# Editing a nanobody against an Ilumatobacter stress-response A/B barrel protein

The surface this nanobody covers is mostly loop: an aspartate-rich stretch leading into a helix, and a second stretch that mixes hydrophobic and polar side chains. It belongs to a stress-response A/B barrel domain-containing protein from Ilumatobacter. Every structure and outcome here is a computational prediction, and none comes from an assay.

Target sequence: MFRHVVMFKWNDDVDQAHIDEFSETLTAVAASVPEVGDFRHGPDLQISDGNYDYVIVGEYASVDDYAVYRDHPDHKALIEKYLAGSISARAAVQYDAG

Starting nanobody: EVQLVESGGGLVQAGGFLRLSCELRGSTSRLRVMAWFRQAPGKEREFVAGMAYLTVYAEFVKGRFTISRDNAKSTVYLQMSSLKPEDTAIYFCARGRSLLSVNRGEGQDYWGRGTQVTVSS

Folding the sequences together gives this model.
């Protein structure tokens, strides 16, 4: 089981509507791609200092299935519309979840 | 630059109610973590209520105050009811880094100038 974890910080000029639309669209895109397994995402609850602003956790049966999602036109369009030029930091880990 | 602008303070009788407003103006419209504090004459500033996705209230609130927000207007509110003379203070709006830090009175990035609330007996 391949697991991809990514988190990022929004630029200061990103408003709440942008974040809400990104979240809704991400859910729809992930649900439309059969190669995507368990897929969870959401904003940081802002309980503690020092956190990133948003997290995405995706599971895939293989690296090849992850690559299908990564390269999917709808995923690319989502990234271009909502993340390109809108985030100030990104971190990711990809690991074998067994 | 970023500004927090409070309004809605005034003079009310004990048992009355007020709604305070705090508008975020400037280079960002995203509220993030917002909090209300108050300071009575001769007292230290104290936490009243804080809001992110969750809300936290000071113990003395005892259900009398409600914090809420309108993201479209970049505004946070404090609905105050069952007001007591002990609630007389200048009320300040603040934006902070996290819910736990504002609950401890720490980590505020921006402060408003405050609005006076006076509760007569």
């Amino acid at each position: 089981m391949f697991r991809h974890v990514v988190m990022f910080k929004w630029n200061d000029d990103v408003d709440q509507a942008h974040i809400d639309e990104f979240s809704e669209t991400l859910t729809a895109v992930a649900a439309s791609v059969p190669e995507v397994g368990d897929f969870r995402h959401g904003p940081d609850l802002q309980i503690s200092d020092g956190n990133y602003d948003y997290v995405i956790v995706g599971e895939y049966a293989s690296v090849d299935d992850y690559a299908v999602y990564r390269d999917h036109p709808d995923h690319k369009a989502l990234i271009e519309k909502y993340l390109a030029g809108s985030i100030s930091a990104r971190a990711a880990v990809q690991y074998d979840a067994g | 630059e970023v500004q927090l602008v409070e309004s809605g303070g005034g003079l009310v009788q004990a048992g009355g109610f007020l709604r305070l407003s705090c508008e975020l103006r400037g280079s960002t419209s995203r509220l993030r973590v917002m909090a209300w504090f108050r300071q009575a004459p001769g007292k230290e500033r104290e936490f009243v209520a804080g809001m992110a996705y969750l809300t936290v209230y000071a113990e003395f609130v005892k259900g009398r105050f409600t914090i809420s927000r309108d993201n479209a207007k970049s505004t946070v509110y404090l609905q105050m009811s069952s007001l007591k003379p002990e609630d007389t203070a200048i009320y300040f709006c603040a934006r902070g880094r996290s819910l736990l830090s504002v609950n401890r009175g720490e980590g505020q990035d921006y402060w408003g100038r405050g609005t006076q609330v006076t509760v007569s007996s």

Numbering runs sequentially along each chain, without an antibody numbering scheme. At the start, the binder's CDR1 meets the target's N11–V14 loop and reaches Q46 and D53. CDR2 rests on target P43 and L45–I47, CDR3 runs along target Q46–D49, and framework N71 touches target Q16. Replacements are always in the binder, and each round is compared with the working design, the best so far.

## Round 1: S27H + T28I + R97S

With S27H + T28I + R97S, predicted affinity rises, and this becomes the working design. In CDR1, H27 grazes target D13, where serine had no steady contact. I28 packs against target D12 instead of hydrogen bonding to its backbone. In CDR3, R97's salt bridge and packing with target D49 give way to a hydrogen bond from S97. The salt bridge is evidently dispensable here, though no single replacement can take the credit.

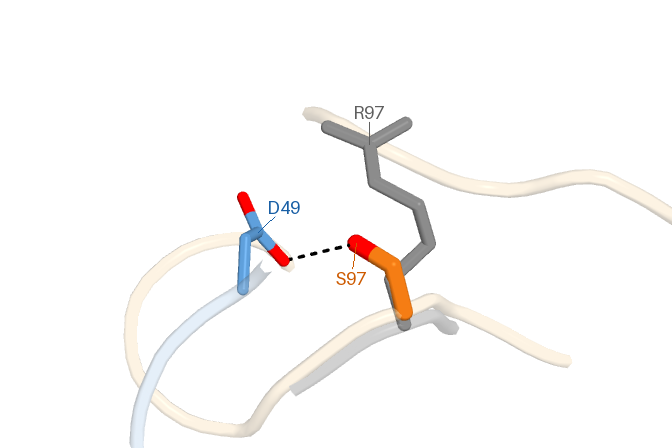
R97S beside target D49, with the old side chain gray, the new one orange and target residues blue. In every panel, a dashed line is a polar contact in that particular model; the text goes by what most predictions agree on, which may be fewer bonds.

## Round 2: R32K + Y53N + L99M

R32K + Y53N + L99M scores far below the working design. Binder R32 forms a salt bridge with target D53, Y53 packs on target L45, and L99 shares a backbone hydrogen bond with target Q46. Lysine keeps the charge and methionine stays hydrophobic, while asparagine removes an aromatic ring. The variant cannot be placed reliably on the target, so the responsible change is unknown.

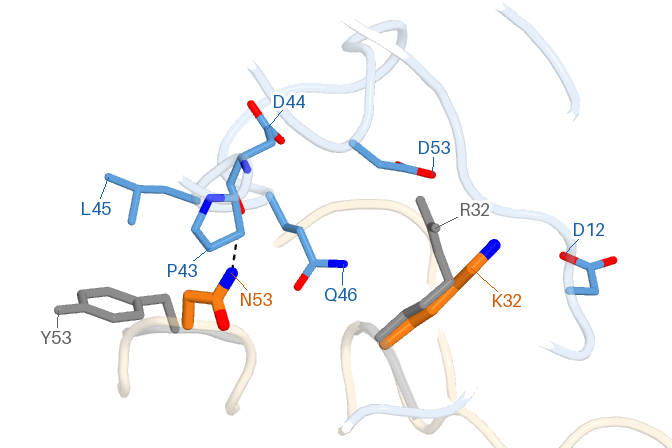
Y53N and R32K near target P43, L45, Q46 and D53.

## Round 3: S101Q

Predicted affinity falls with S101Q. Serine at this CDR3 position hydrogen bonds to target D49, and glutamine keeps a hydrogen bond while adding packing. The contacts alone don't explain the loss, though a longer, more flexible side chain may cost more to hold in place.

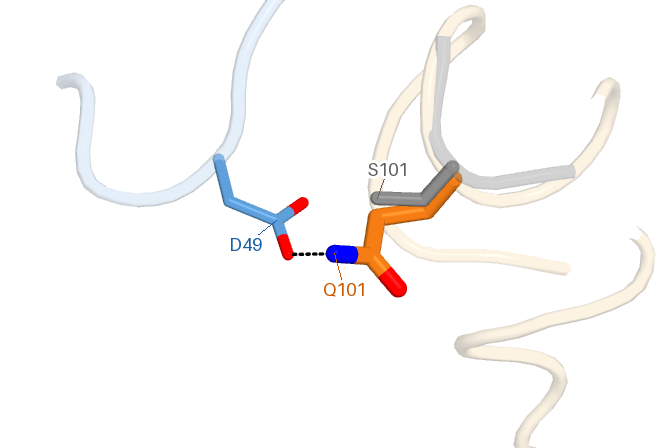
S101Q beside target D49.

## Round 4: R32S + Y53Q

R32S + Y53Q scores above the working design and is carried forward. Position 32 trades its salt bridge with target D53 for a hydrogen bond to target Q46, and Q53 packs on target L45 as tyrosine did.

Elsewhere in CDR1, S29 gains hydrogen bonds to the backbones of target D12 and D13 and packs on D13, while R30 loses its packing on target I19. The smaller side chains may let CDR1 settle more closely against the acidic loop, but their contributions can't be separated.

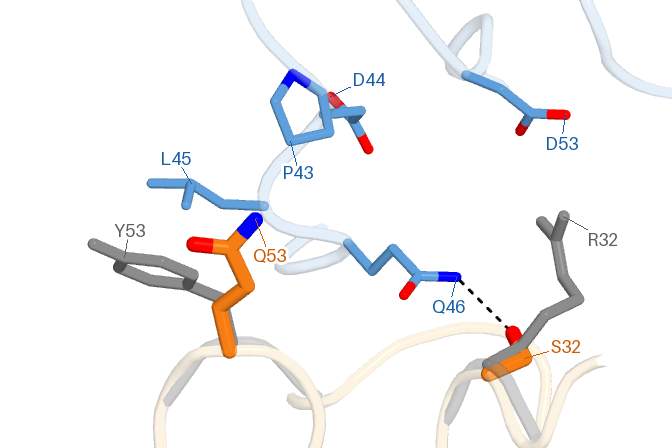
Y53Q and R32S near target L45, Q46 and D53.

## Round 5: S29E + R30Q

The pair S29E + R30Q sends predicted affinity down sharply. In the working design, binder S29 lies against target D12, D13 and D15, and R30 hydrogen bonds to the backbones of target N11 and V14. The variant has no dependable pose. Adding a negative charge and removing a positive one beside these aspartates is a plausible cause.

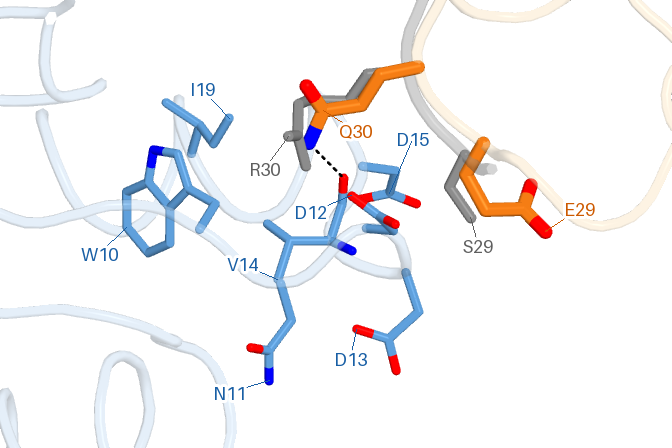
R30Q and S29E along the target's W10–D15 stretch.

## Round 6: R30I + S32E + L100W

R30I + S32E + L100W scores far below the working design, and its placement is unresolved. Isoleucine has no side-chain donors to replace R30's hydrogen bonds to the target backbone. Glutamate puts charge where S32 bonds to target Q46, and tryptophan adds bulk where L100 packs on target I47. Any of these could be responsible.

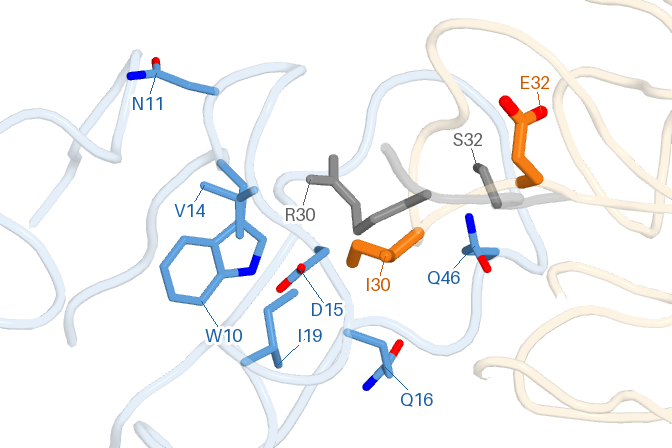
R30I and S32E near target N11, V14 and Q46.

## Round 7: R30W + A52S + L99H

Predicted affinity drops steeply for R30W + A52S + L99H. Tryptophan is a poor mimic of the arginine that bonds to target N11 and V14. The other replacements add polarity at A52, which packs on target Q46, and at L99, which pairs with its backbone. No trustworthy pose emerges. Losing R30 is a suspect shared with rounds 5 and 6, but always alongside other changes.

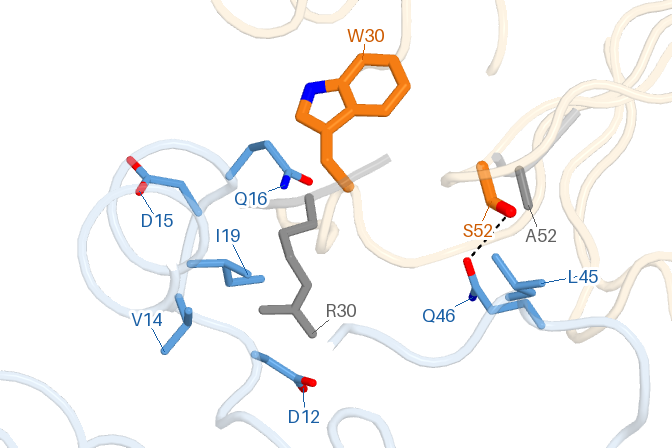
R30W and A52S near target V14, D15, L45 and Q46.

## Round 8: L99G

On its own, L99G scores far below the working design and leaves the binding mode uncertain. Binder L99 contacts target Q46 through a backbone hydrogen bond, which glycine could also make in principle. Leucine may therefore help hold CDR3 in the shape that presents this backbone, whereas glycine allows many more conformations.

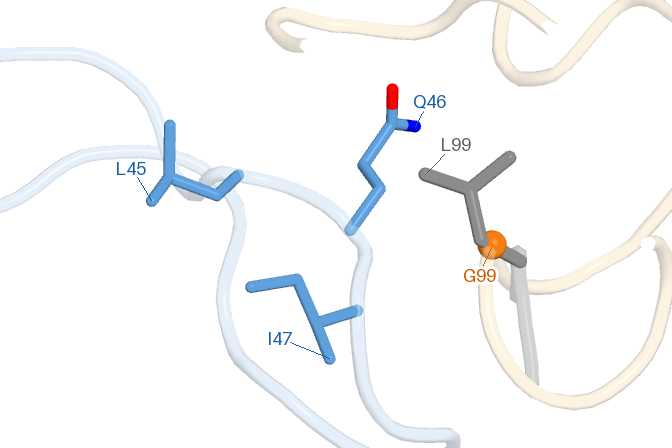
L99G beside target L45, Q46 and I47.

## Round 9: S32T + Q53H + S98F

With S32T + Q53H + S98F, predicted affinity falls a long way. Binder S98 hydrogen bonds to target D49 and the I47 backbone, and packs on S48 and D49. Phenylalanine removes its hydroxyl and may crowd that loop. Threonine adds a branch beside target Q46, and histidine brings a ring beside target L45. Without a reliable pose, the blame stays shared.

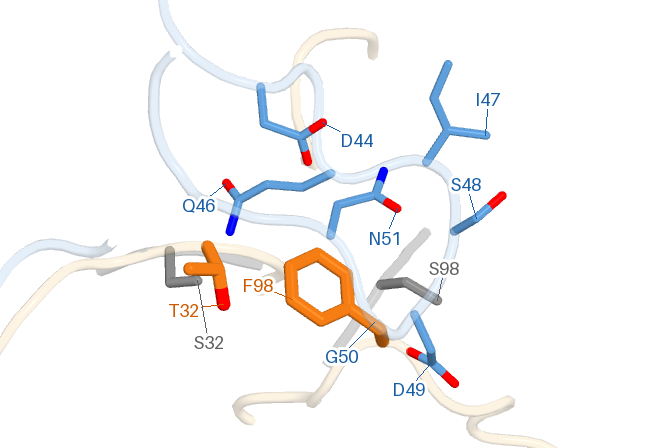
S98F and S32T near target Q46–D49, with the variant laid onto the earlier design's pose.

## Round 10: V33H

The single replacement V33H scores far below the working design. Valine at this CDR1 position packs against target Q46, and the histidine variant has no convincing placement. A larger, polar ring probably fits badly where binder S32 and A52 also gather around that glutamine.

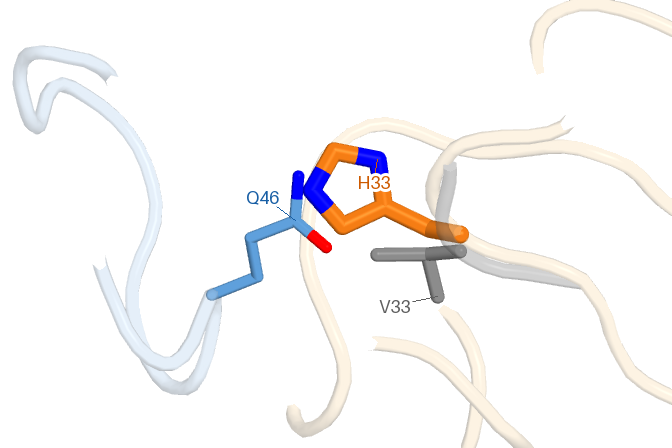
V33H beside target Q46.

## Round 11: A52V

A52V brings a large fall in predicted affinity. Valine still packs on target Q46, but binder S32 loses its hydrogen bond to that residue, and S29 loses its bonds to the backbones of target D12 and D13. Binder R30 regains packing on target I19. This largely reverses the contact changes of round 4, suggesting that extra bulk in CDR2 shifts how CDR1 sits.

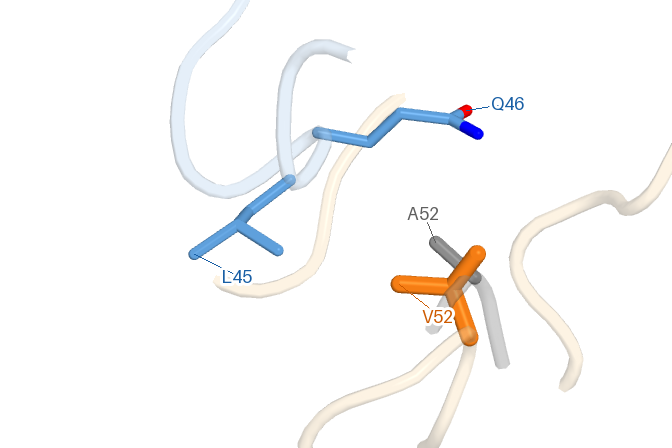
A52V beside target L45 and Q46.

## Round 12: R30S + L99E + L100Y

R30S + L99E + L100Y lands far below the working design's score, with no well-defined pose. Serine is probably too short to reproduce R30's bonds to target N11 and V14. In CDR3, both leucines that pair with the backbone of target Q46 and I47 are replaced, one by a negative charge near an already acidic surface. The effects can't be untangled.

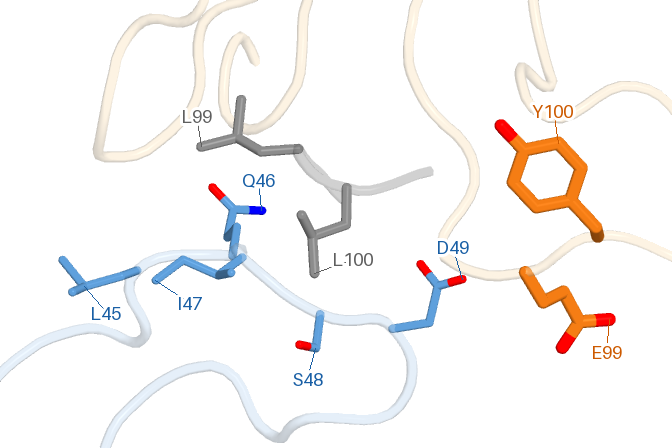
L100Y and L99E near target L45–D49, with the variant laid onto the earlier design's pose.

## Round 13: V33K + S98Y + L99Q

Predicted affinity falls heavily with V33K + S98Y + L99Q, and the variant can't be positioned with confidence. Lysine replaces the compact valine against target Q46, tyrosine enlarges the serine beside target S48 and D49, and glutamine replaces the leucine paired with Q46's backbone. Crowding or an altered CDR3 shape could each account for it.

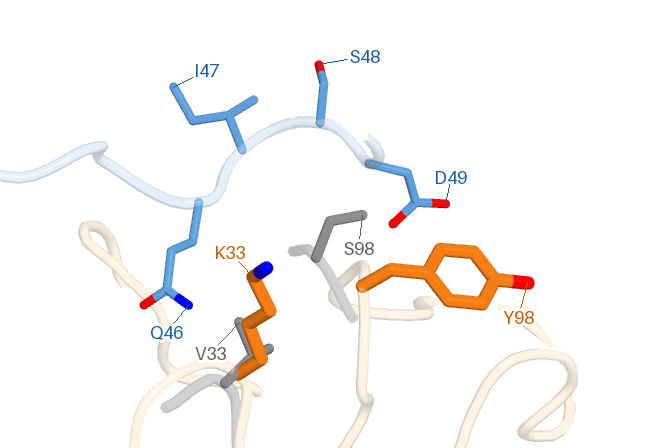
S98Y and V33K near target Q46–D49, with the variant laid onto the earlier design's pose.

## Round 14: S29K + V33A + S97R

S29K + V33A + S97R scores far below the working design. Binder K29 keeps the backbone bond with target D12 and the packing on D13 and D15, but loses serine's bond to the D13 backbone. A33 only brushes target Q46. R97 gives up serine's hydrogen bond to target D49 without recovering the original salt bridge, and just skims Q46 and D49. All three positions lose something, so this round alone can't assign the cause.

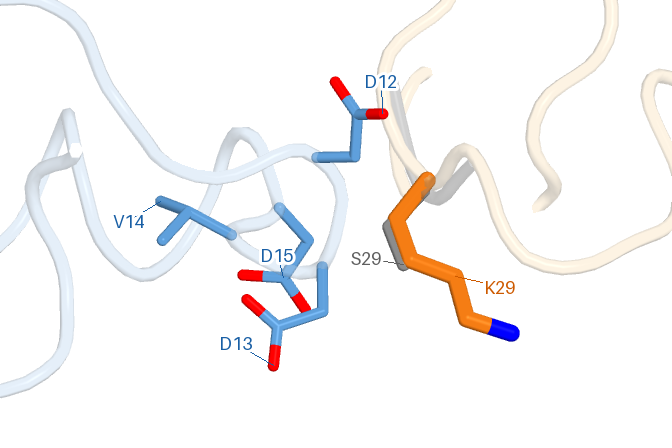
S29K beside target D12–D15.

## Round 15: S29K

With S29K alone, predicted affinity rises, and the variant becomes the working design. As in round 14, lysine keeps the backbone bond with target D12 and packs on D13 and D15, while the bond to D13's backbone goes. A positive charge near these aspartates probably helps, although no salt bridge is modelled. The previous round's loss now points to V33A, S97R or both.

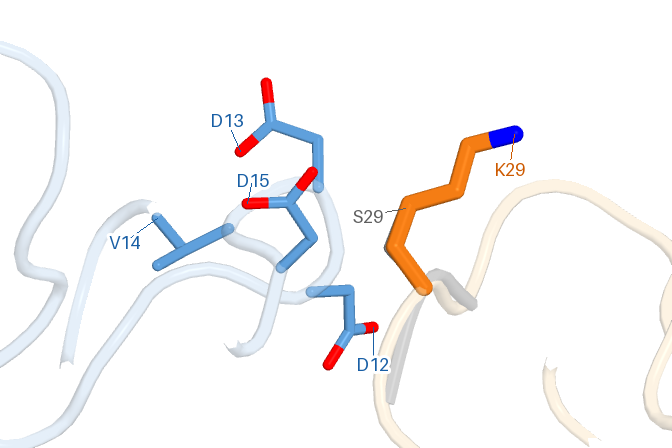
S29K near target D12, D13 and D15.

## Round 16: S98A

S98A scores below the working design. Alanine still packs on target S48 and D49 but cannot make serine's hydrogen bond to D49. Neighbouring binder L99 gains a backbone bond and packing with target I47, which apparently don't make up for the missing hydroxyl.

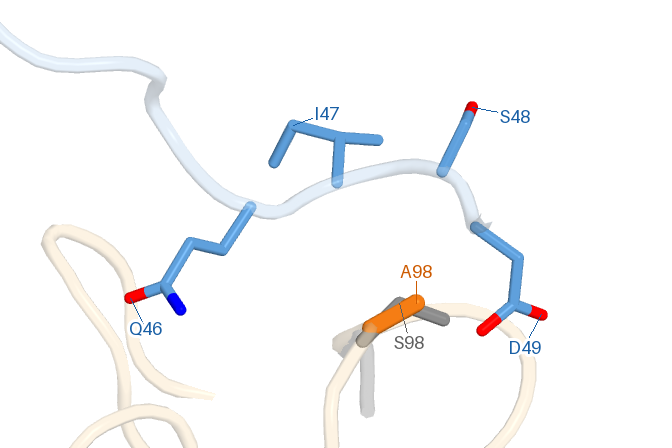
S98A beside target I47, S48 and D49.

## The resulting design and what the target wants

The best design is the one from round 15, carrying S27H + T28I + S29K + R32S + Y53Q + R97S. Its predicted affinity is far above the start's, and its modelled interface is moderately confident.

Final nanobody: EVQLVESGGGLVQAGGFLRLSCELRGHIKRLSVMAWFRQAPGKEREFVAGMAQLTVYAEFVKGRFTISRDNAKSTVYLQMSSLKPEDTAIYFCARGSSLLSVNRGEGQDYWGRGTQVTVSS

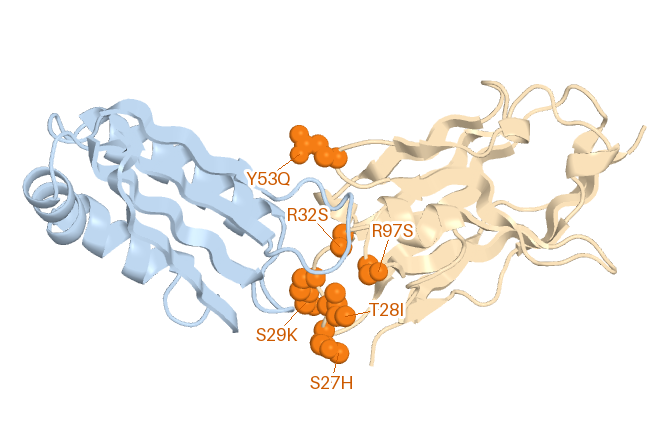
The whole final complex, with the target pale blue, the binder pale orange and side chains that differ from the start shown as orange spheres.

Against the target's N11–D15 loop, the predictions favor positive charge and backbone hydrogen bonds. Binder K29 scores above serine, and R30 bonds to the backbones of target N11 and V14. Every variant lacking R30 scores far lower, though it is never replaced alone.

Around target Q46, they favor compact side chains: binder S32 for a hydrogen bond, with V33 and A52 for packing. Binder Q53 and L54 cover target L45 and I47. In CDR3, L99 and L100 pair with the backbone of target Q46 and I47, while S97, S98 and S101 offer hydroxyls to target D49. Serine is preferred over alanine at 98 and over glutamine at 101.

The clearest things to avoid are histidine at 33, valine at 52 and glycine at 99, each of which sharply lowers predicted affinity by itself. Aromatics at 98 or 100 and added glutamates also look unpromising, but only on evidence from combined replacements. Acidic as this surface is, the favored design does without both starting salt bridges and meets target Q46 and D49 with short polar side chains.